The starting design is a 91-residue minibinder that rests its second and third helices against a glutaredoxin-like protein from Agaricomycetes. Every structure and binding effect here is computed, not measured.

Target sequence: MGLTLVMAARIPRIPRFTLFSGPNCSLCDIAKGELAKVRKTRSFQLDTINIQDKGQEQWKKKYVYWIPALHLEGKEIAKGRWDAQTVMTALAEWDKKNEQPPAPGTPPTTPQA

Starting binder: QNSAHIIRRIRILAAQVKKALRRRRRKKKDDDDDDDDDELEQMEEFVDDVQDFIENPDDGDVSSWWFEAYLEQYLRNLQFLLEELKRKSRR

On binder helix 2, F46 lies against target Y65 and W66, while D35, E45 and D49 form salt bridges with target K61, K79 and R81, respectively. On helix 3, Y70 and Y74 meet target R81, F80 and L81 meet target Y65, and other side chains cover target L27 and I30.

Each round makes substitutions in the best design so far, and only predicted improvements carry forward.

## Round 1: Q73->D

Binder Q73 rests against target L27. How does Q73->D rate as a change to binding?

Result: Harmful, the prediction says. The aspartate still meets L27, and binder W66 gains contact with target E34. A charge beside a greasy leucine may be the problem.

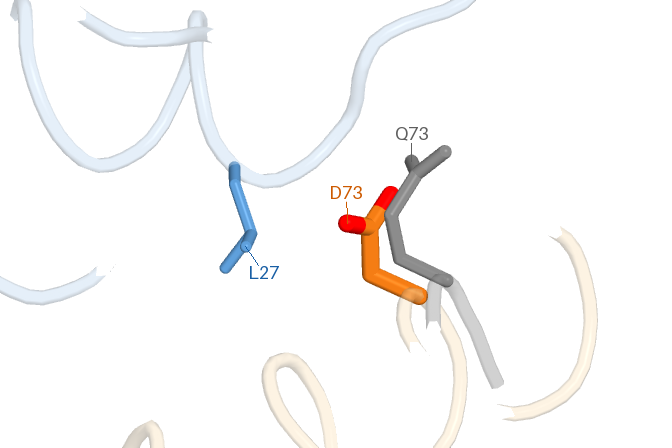
Q73->D near target L27, with the old side chain gray, the new one orange and target residues blue. Here and below, any dashes link polar atoms that lie close in one sampled model; the text counts only contacts that most of the models share.

## Round 2: Y70->K + L81->P

Binder Y70 touches target L27 and R81, and binder L81 touches target Y65. What should we expect from Y70->K + L81->P?

Result: Greatly impaired predicted binding, with no reliable placement on the target. Lysine could repel target R81 and proline could disrupt helix 3, but their effects cannot be separated.

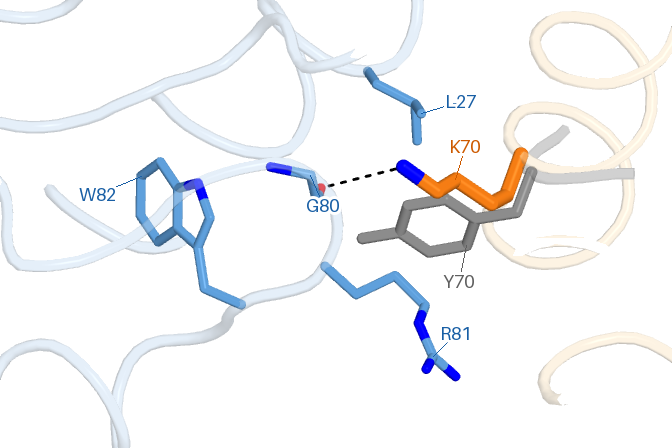
Y70->K with target L27, G80, R81 and W82.

## Round 3: L81->I

Binder L81 leans on target Y65. Does L81->I push affinity up or down?

Result: Up, as modelled, so it carries forward. Isoleucine keeps the contact, and binder Q42 trades packing against target W66 for a hydrogen bond to it. Branching nearer the backbone may fit the tyrosine better.

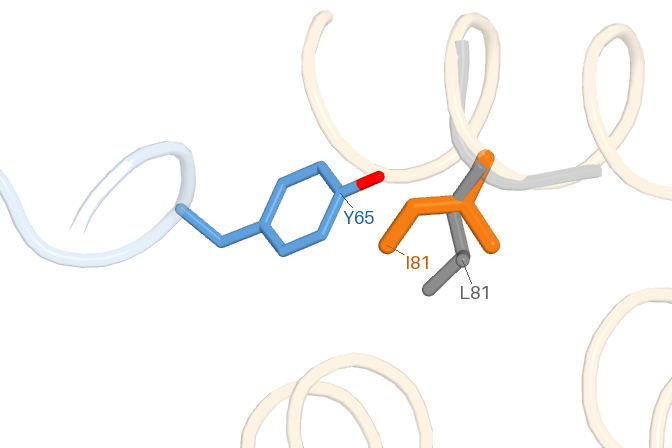
L81->I beside target Y65.

## Round 4: D38->N

Binder D38, on helix 2, lies against target K61 and forms a salt bridge with it. Is D38->N beneficial, harmful or neutral?

Result: Predicted neutral. Asparagine only grazes the lysine, suggesting that the bridge adds little.

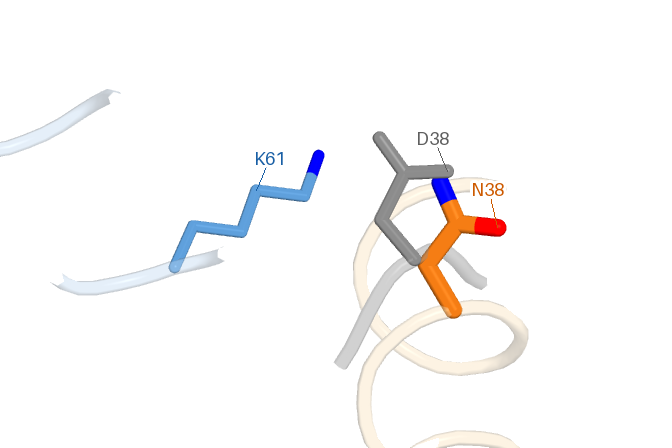
D38->N beside target K61.

## Round 5: E39->D

Binder E39 just brushes target Y65. How should E39->D compare with the best design so far?

Result: Comparable in predicted binding. The shorter acid stays peripheral, and a new hydrogen bond from binder Q42 to the backbone of target K61 brings no evident benefit.

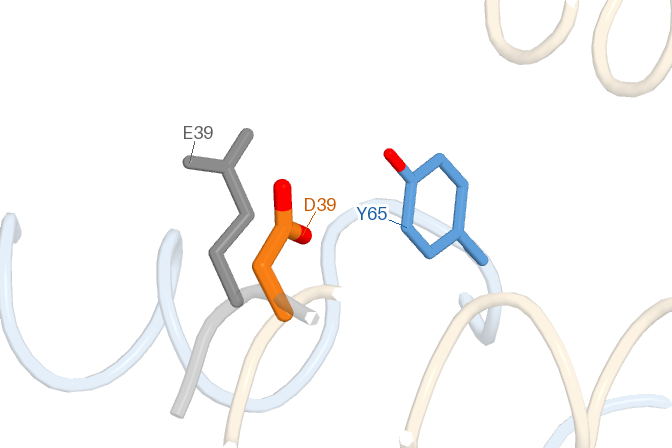
E39->D near target Y65.

## Round 6: D35->Q + I81->Y

Binder D35 now hardly reaches target K61, while binder I81 sits against target Y65. Which way does D35->Q + I81->Y move affinity?

Result: Far down, by prediction, and no dependable pose emerges. Tyrosine may be too bulky, though this pair alone cannot assign blame.

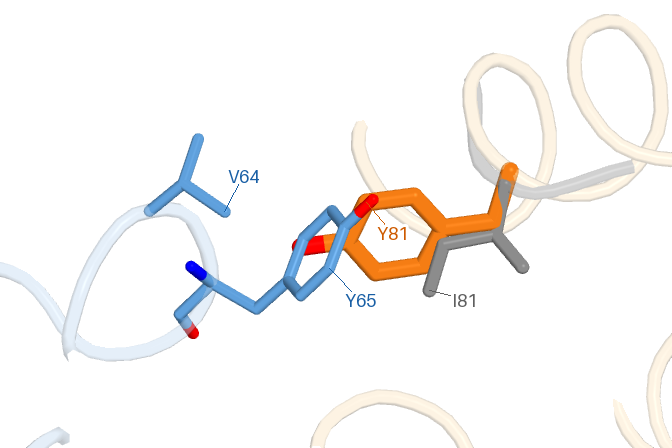
I81->Y laid onto the earlier design's pose, with target V64 and Y65.

## Round 7: W66->H

The binder's own W66, on helix 3, skims target D83. How would you rate W66->H?

Result: Beneficial to predicted binding, and it is kept. Histidine settles against target I30, which binder W65 releases. The smaller ring may fit this target helix more easily.

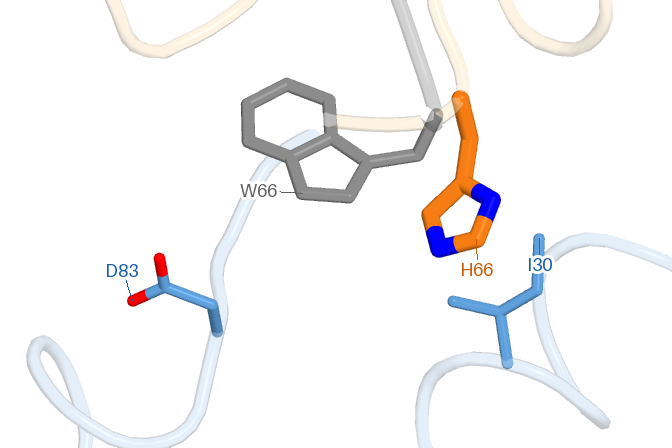
W66->H with target I30 and D83.

## Round 8: W65->E

Binder W65 now only grazes target E34 and K37. What is the expected outcome of W65->E?

Result: Likely comparable to the best design so far. Glutamate finds no lasting contact, so the large ring seems dispensable here.

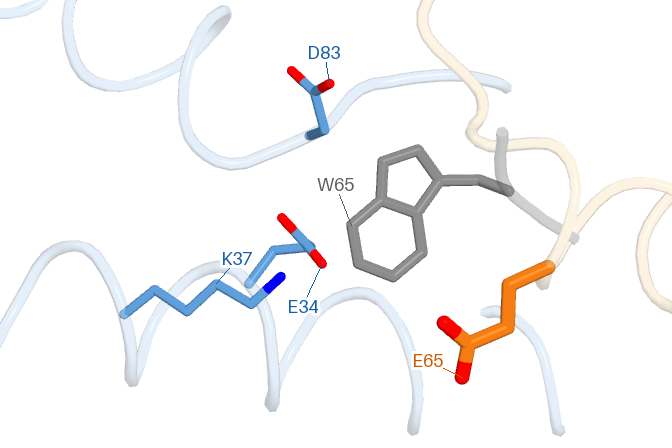
W65->E with target E34, K37 and D83.

## Round 9: F80->E

Binder F80 presses against target Y65. Does F80->E raise or lower affinity?

Result: Neither, the prediction suggests. The contact disappears, but binder F46 and I81 may cover the tyrosine well enough.

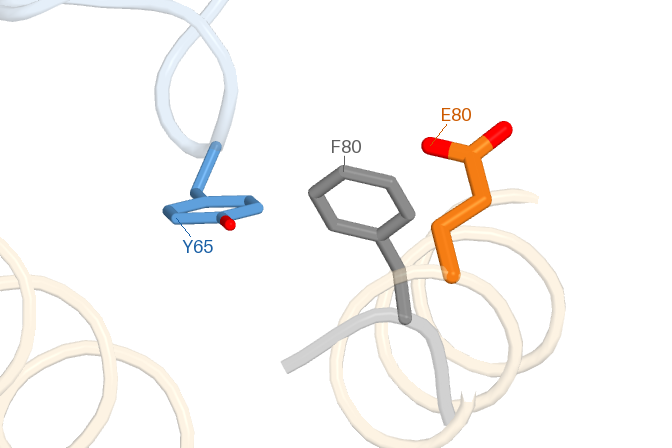
F80->E beside target Y65.

## Round 10: D61->K + Y70->D

Binder D61, in a loop, brushes target D83, while binder Y70 spans target L27 and R81. How does D61->K + Y70->D rate?

Result: Very harmful, as computed. Both positions keep their partners, but binder Y74 stops packing against target R81. Losing the ring at 70 is a plausible cause, though it is not tested alone.

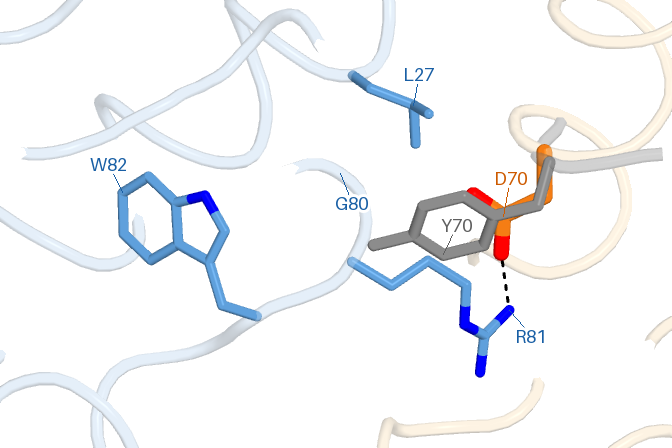
Y70->D with target L27, G80, R81 and W82.

## Round 11: A69->S

Binder A69, on helix 3, scarcely meets target L27. What should A69->S do to binding?

Result: Predicted binding is comparable. Serine lightly touches target L27 and I30, whose side chains offer its hydroxyl no partner.

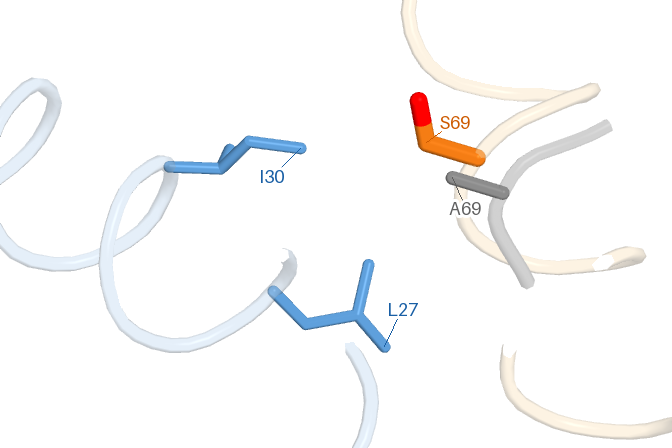
A69->S near target L27 and I30.

## Round 12: Q42->E + D49->E

Binder Q42 hydrogen-bonds to target W66, and binder D49 touches that ring while pairing with target R81. Does Q42->E + D49->E send affinity up or down?

Result: Neither direction, as modelled. Both glutamates preserve those contacts. Target R81 loses binder Y74 but gains a salt bridge to binder D52, perhaps an even trade.

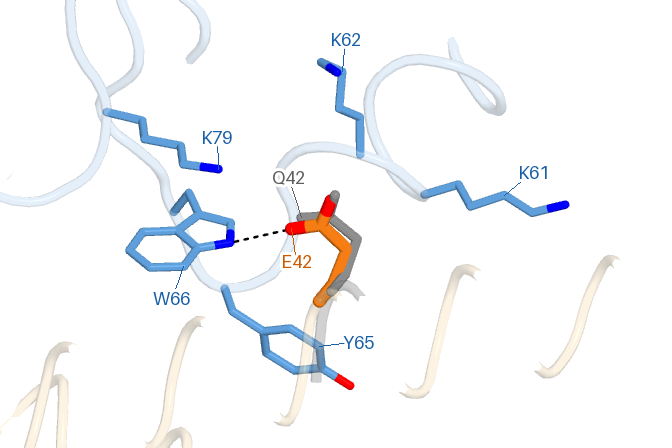
Q42->E with target K61, K62, Y65, W66 and K79.

## Round 13: I81->Y

Binder I81 rests on target Y65. Is I81->Y on its own helpful, harmful or neutral?

Result: Very harmful to predicted binding. Tyrosine still meets Y65, but binder E45 loses target W66 and K79, and binder Q42 loses its bond to W66. New hydrogen bonds, from Q42 to the target K61 backbone and from binder Q73 to target S26, do not compensate. The larger ring probably shifts the whole interface.

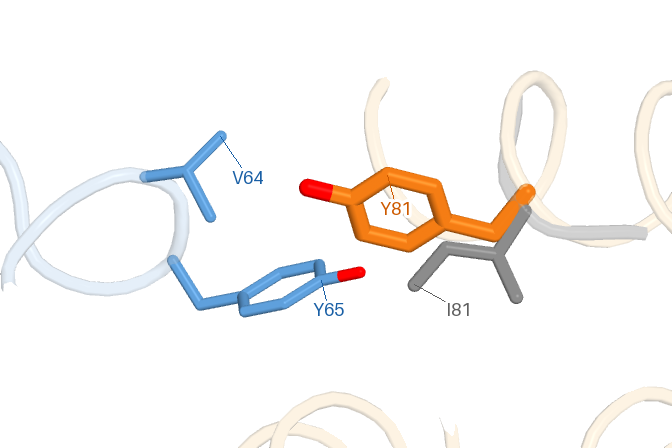
I81->Y with target V64 and Y65, the old binder laid onto the new pose.

## Round 14: D35->Q

Binder D35 sits at the fringe of target K61. What do you expect from D35->Q alone?

Result: Comparable predicted binding. The contact remains faint, pointing to the tyrosine as the cause of the drop in round 6.

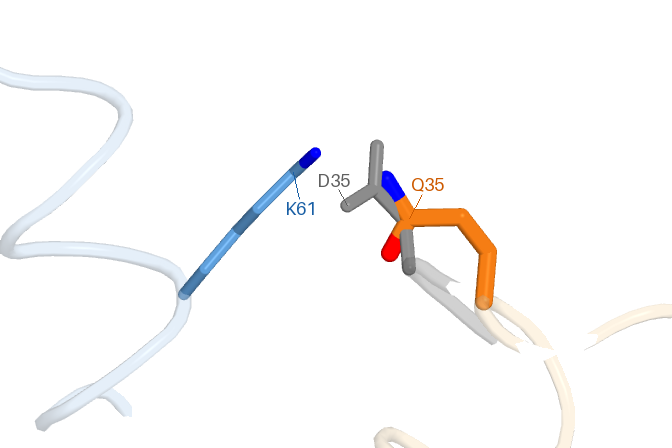
D35->Q near target K61.

## Round 15: D61->Y + I81->K

Binder D61 skims target D83, and binder I81 contacts target Y65. Where does D61->Y + I81->K take affinity?

Result: Sharply down, by prediction. The new tyrosine lies against D83 and the lysine still reaches Y65, so contacts alone do not explain it. Partly burying a charge at binder position 81 is one possibility.

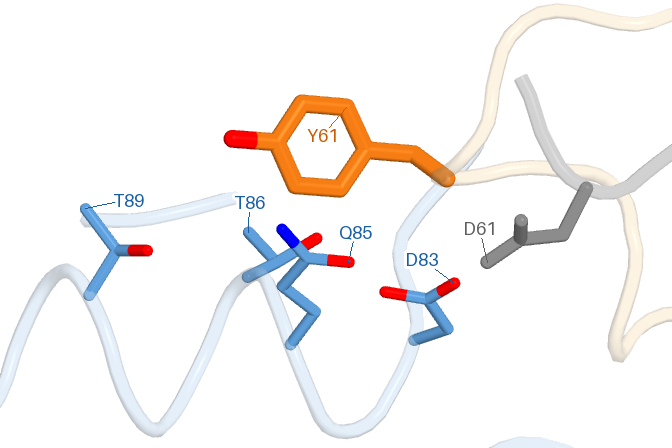
D61->Y with target D83, Q85, T86 and T89, the old binder laid onto the new pose.

## Round 16: A69->V

Binder A69 makes only glancing contact with target L27. How would you rate A69->V?

Result: Neutral, as computed. Valine nestles against target L27 and I30, but extra hydrophobic contact here apparently adds little.

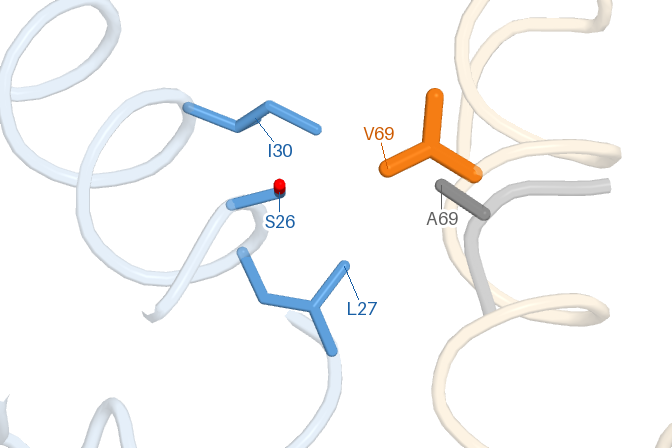
A69->V with target S26, L27 and I30.

## Round 17: D49->R

Binder D49 touches target W66 and forms a salt bridge with target R81. How should D49->R compare with the best design so far?

Result: Predicted binding is severely impaired. Arginine keeps the W66 contact but loses the bridge and approaches the positive target K79, while binder Y74 lets go of R81. Since round 12 tolerates both glutamate here and the loss of Y74's contacts, charge reversal is the likely cause.

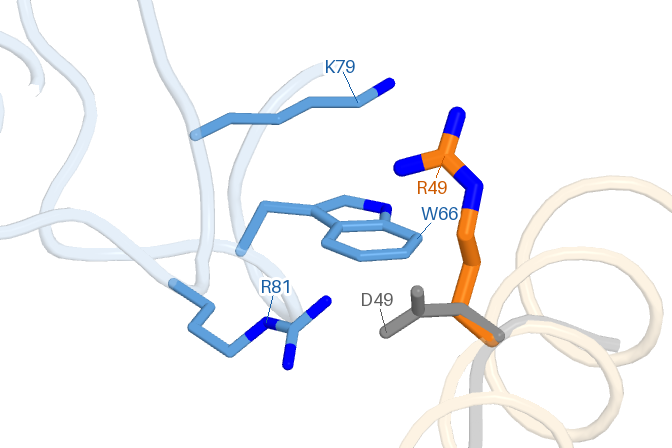
D49->R with target W66, K79 and R81.

## Round 18: E39->Q + Q42->N

Binder E39 now has no stable partner, and binder Q42 hydrogen-bonds to target W66. Does E39->Q + Q42->N push affinity up or down?

Result: Up, by prediction, and both are kept. Binder N42 retains that bond, adds hydrogen bonds to the backbone of target K61 and K62, and lies against target Y65, which binder Q39 merely brushes. The shorter amide seems to fit well, though neither substitution is tested alone.

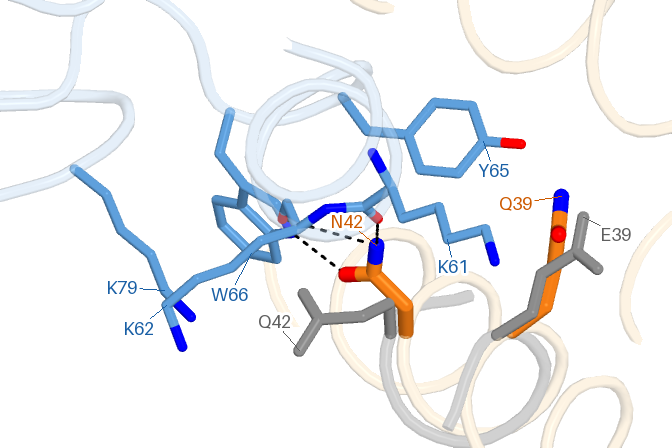
E39->Q + Q42->N with target K61, K62, Y65, W66 and K79.

## What the predictions favor

The best design overall carries E39->Q + Q42->N + W66->H + L81->I. Its predicted binding is far better than the starting design's, and its interface is confidently modelled.

Final binder: QNSAHIIRRIRILAAQVKKALRRRRRKKKDDDDDDDDDQLENMEEFVDDVQDFIENPDDGDVSSWHFEAYLEQYLRNLQFILEELKRKSRR

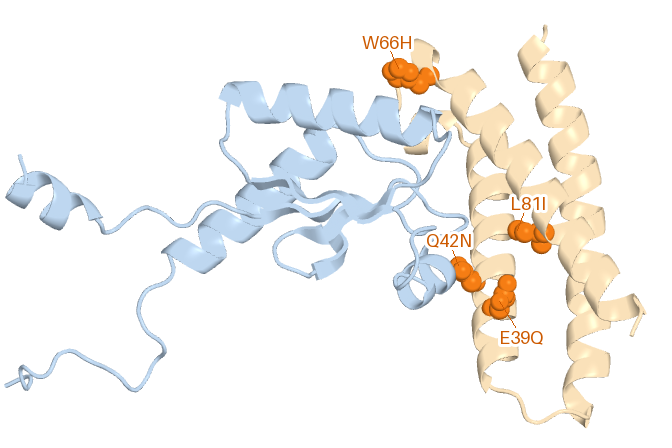
The final complex, with the target pale blue, the binder pale orange and side chains that differ from the start as orange spheres.

The modelled interface centers on target Y65, W66 and R81. Binder M43, F46, F80 and I81 surround Y65, and binder E84 hydrogen-bonds to it. The predictions favor a compact hydrophobic side chain at binder position 81 and, alongside Q39, a short amide at 42 that reaches the target backbone.

Near the positive target K79 and R81, the favored design places acids at 45 and 49 and aromatic rings at 53, 70 and 74, although only 49 is probed alone. Against target I30, histidine is preferred to tryptophan at binder position 66.

On the binder, the predictions argue against arginine at 49, tyrosine at 81 and aspartate at 73. Paired substitutions also cast suspicion on a charge at 70 and on proline or lysine at 81. The single substitutions at 35, 38, 39, 65, 69 and 80 leave predicted binding about the same, so the target appears less demanding there.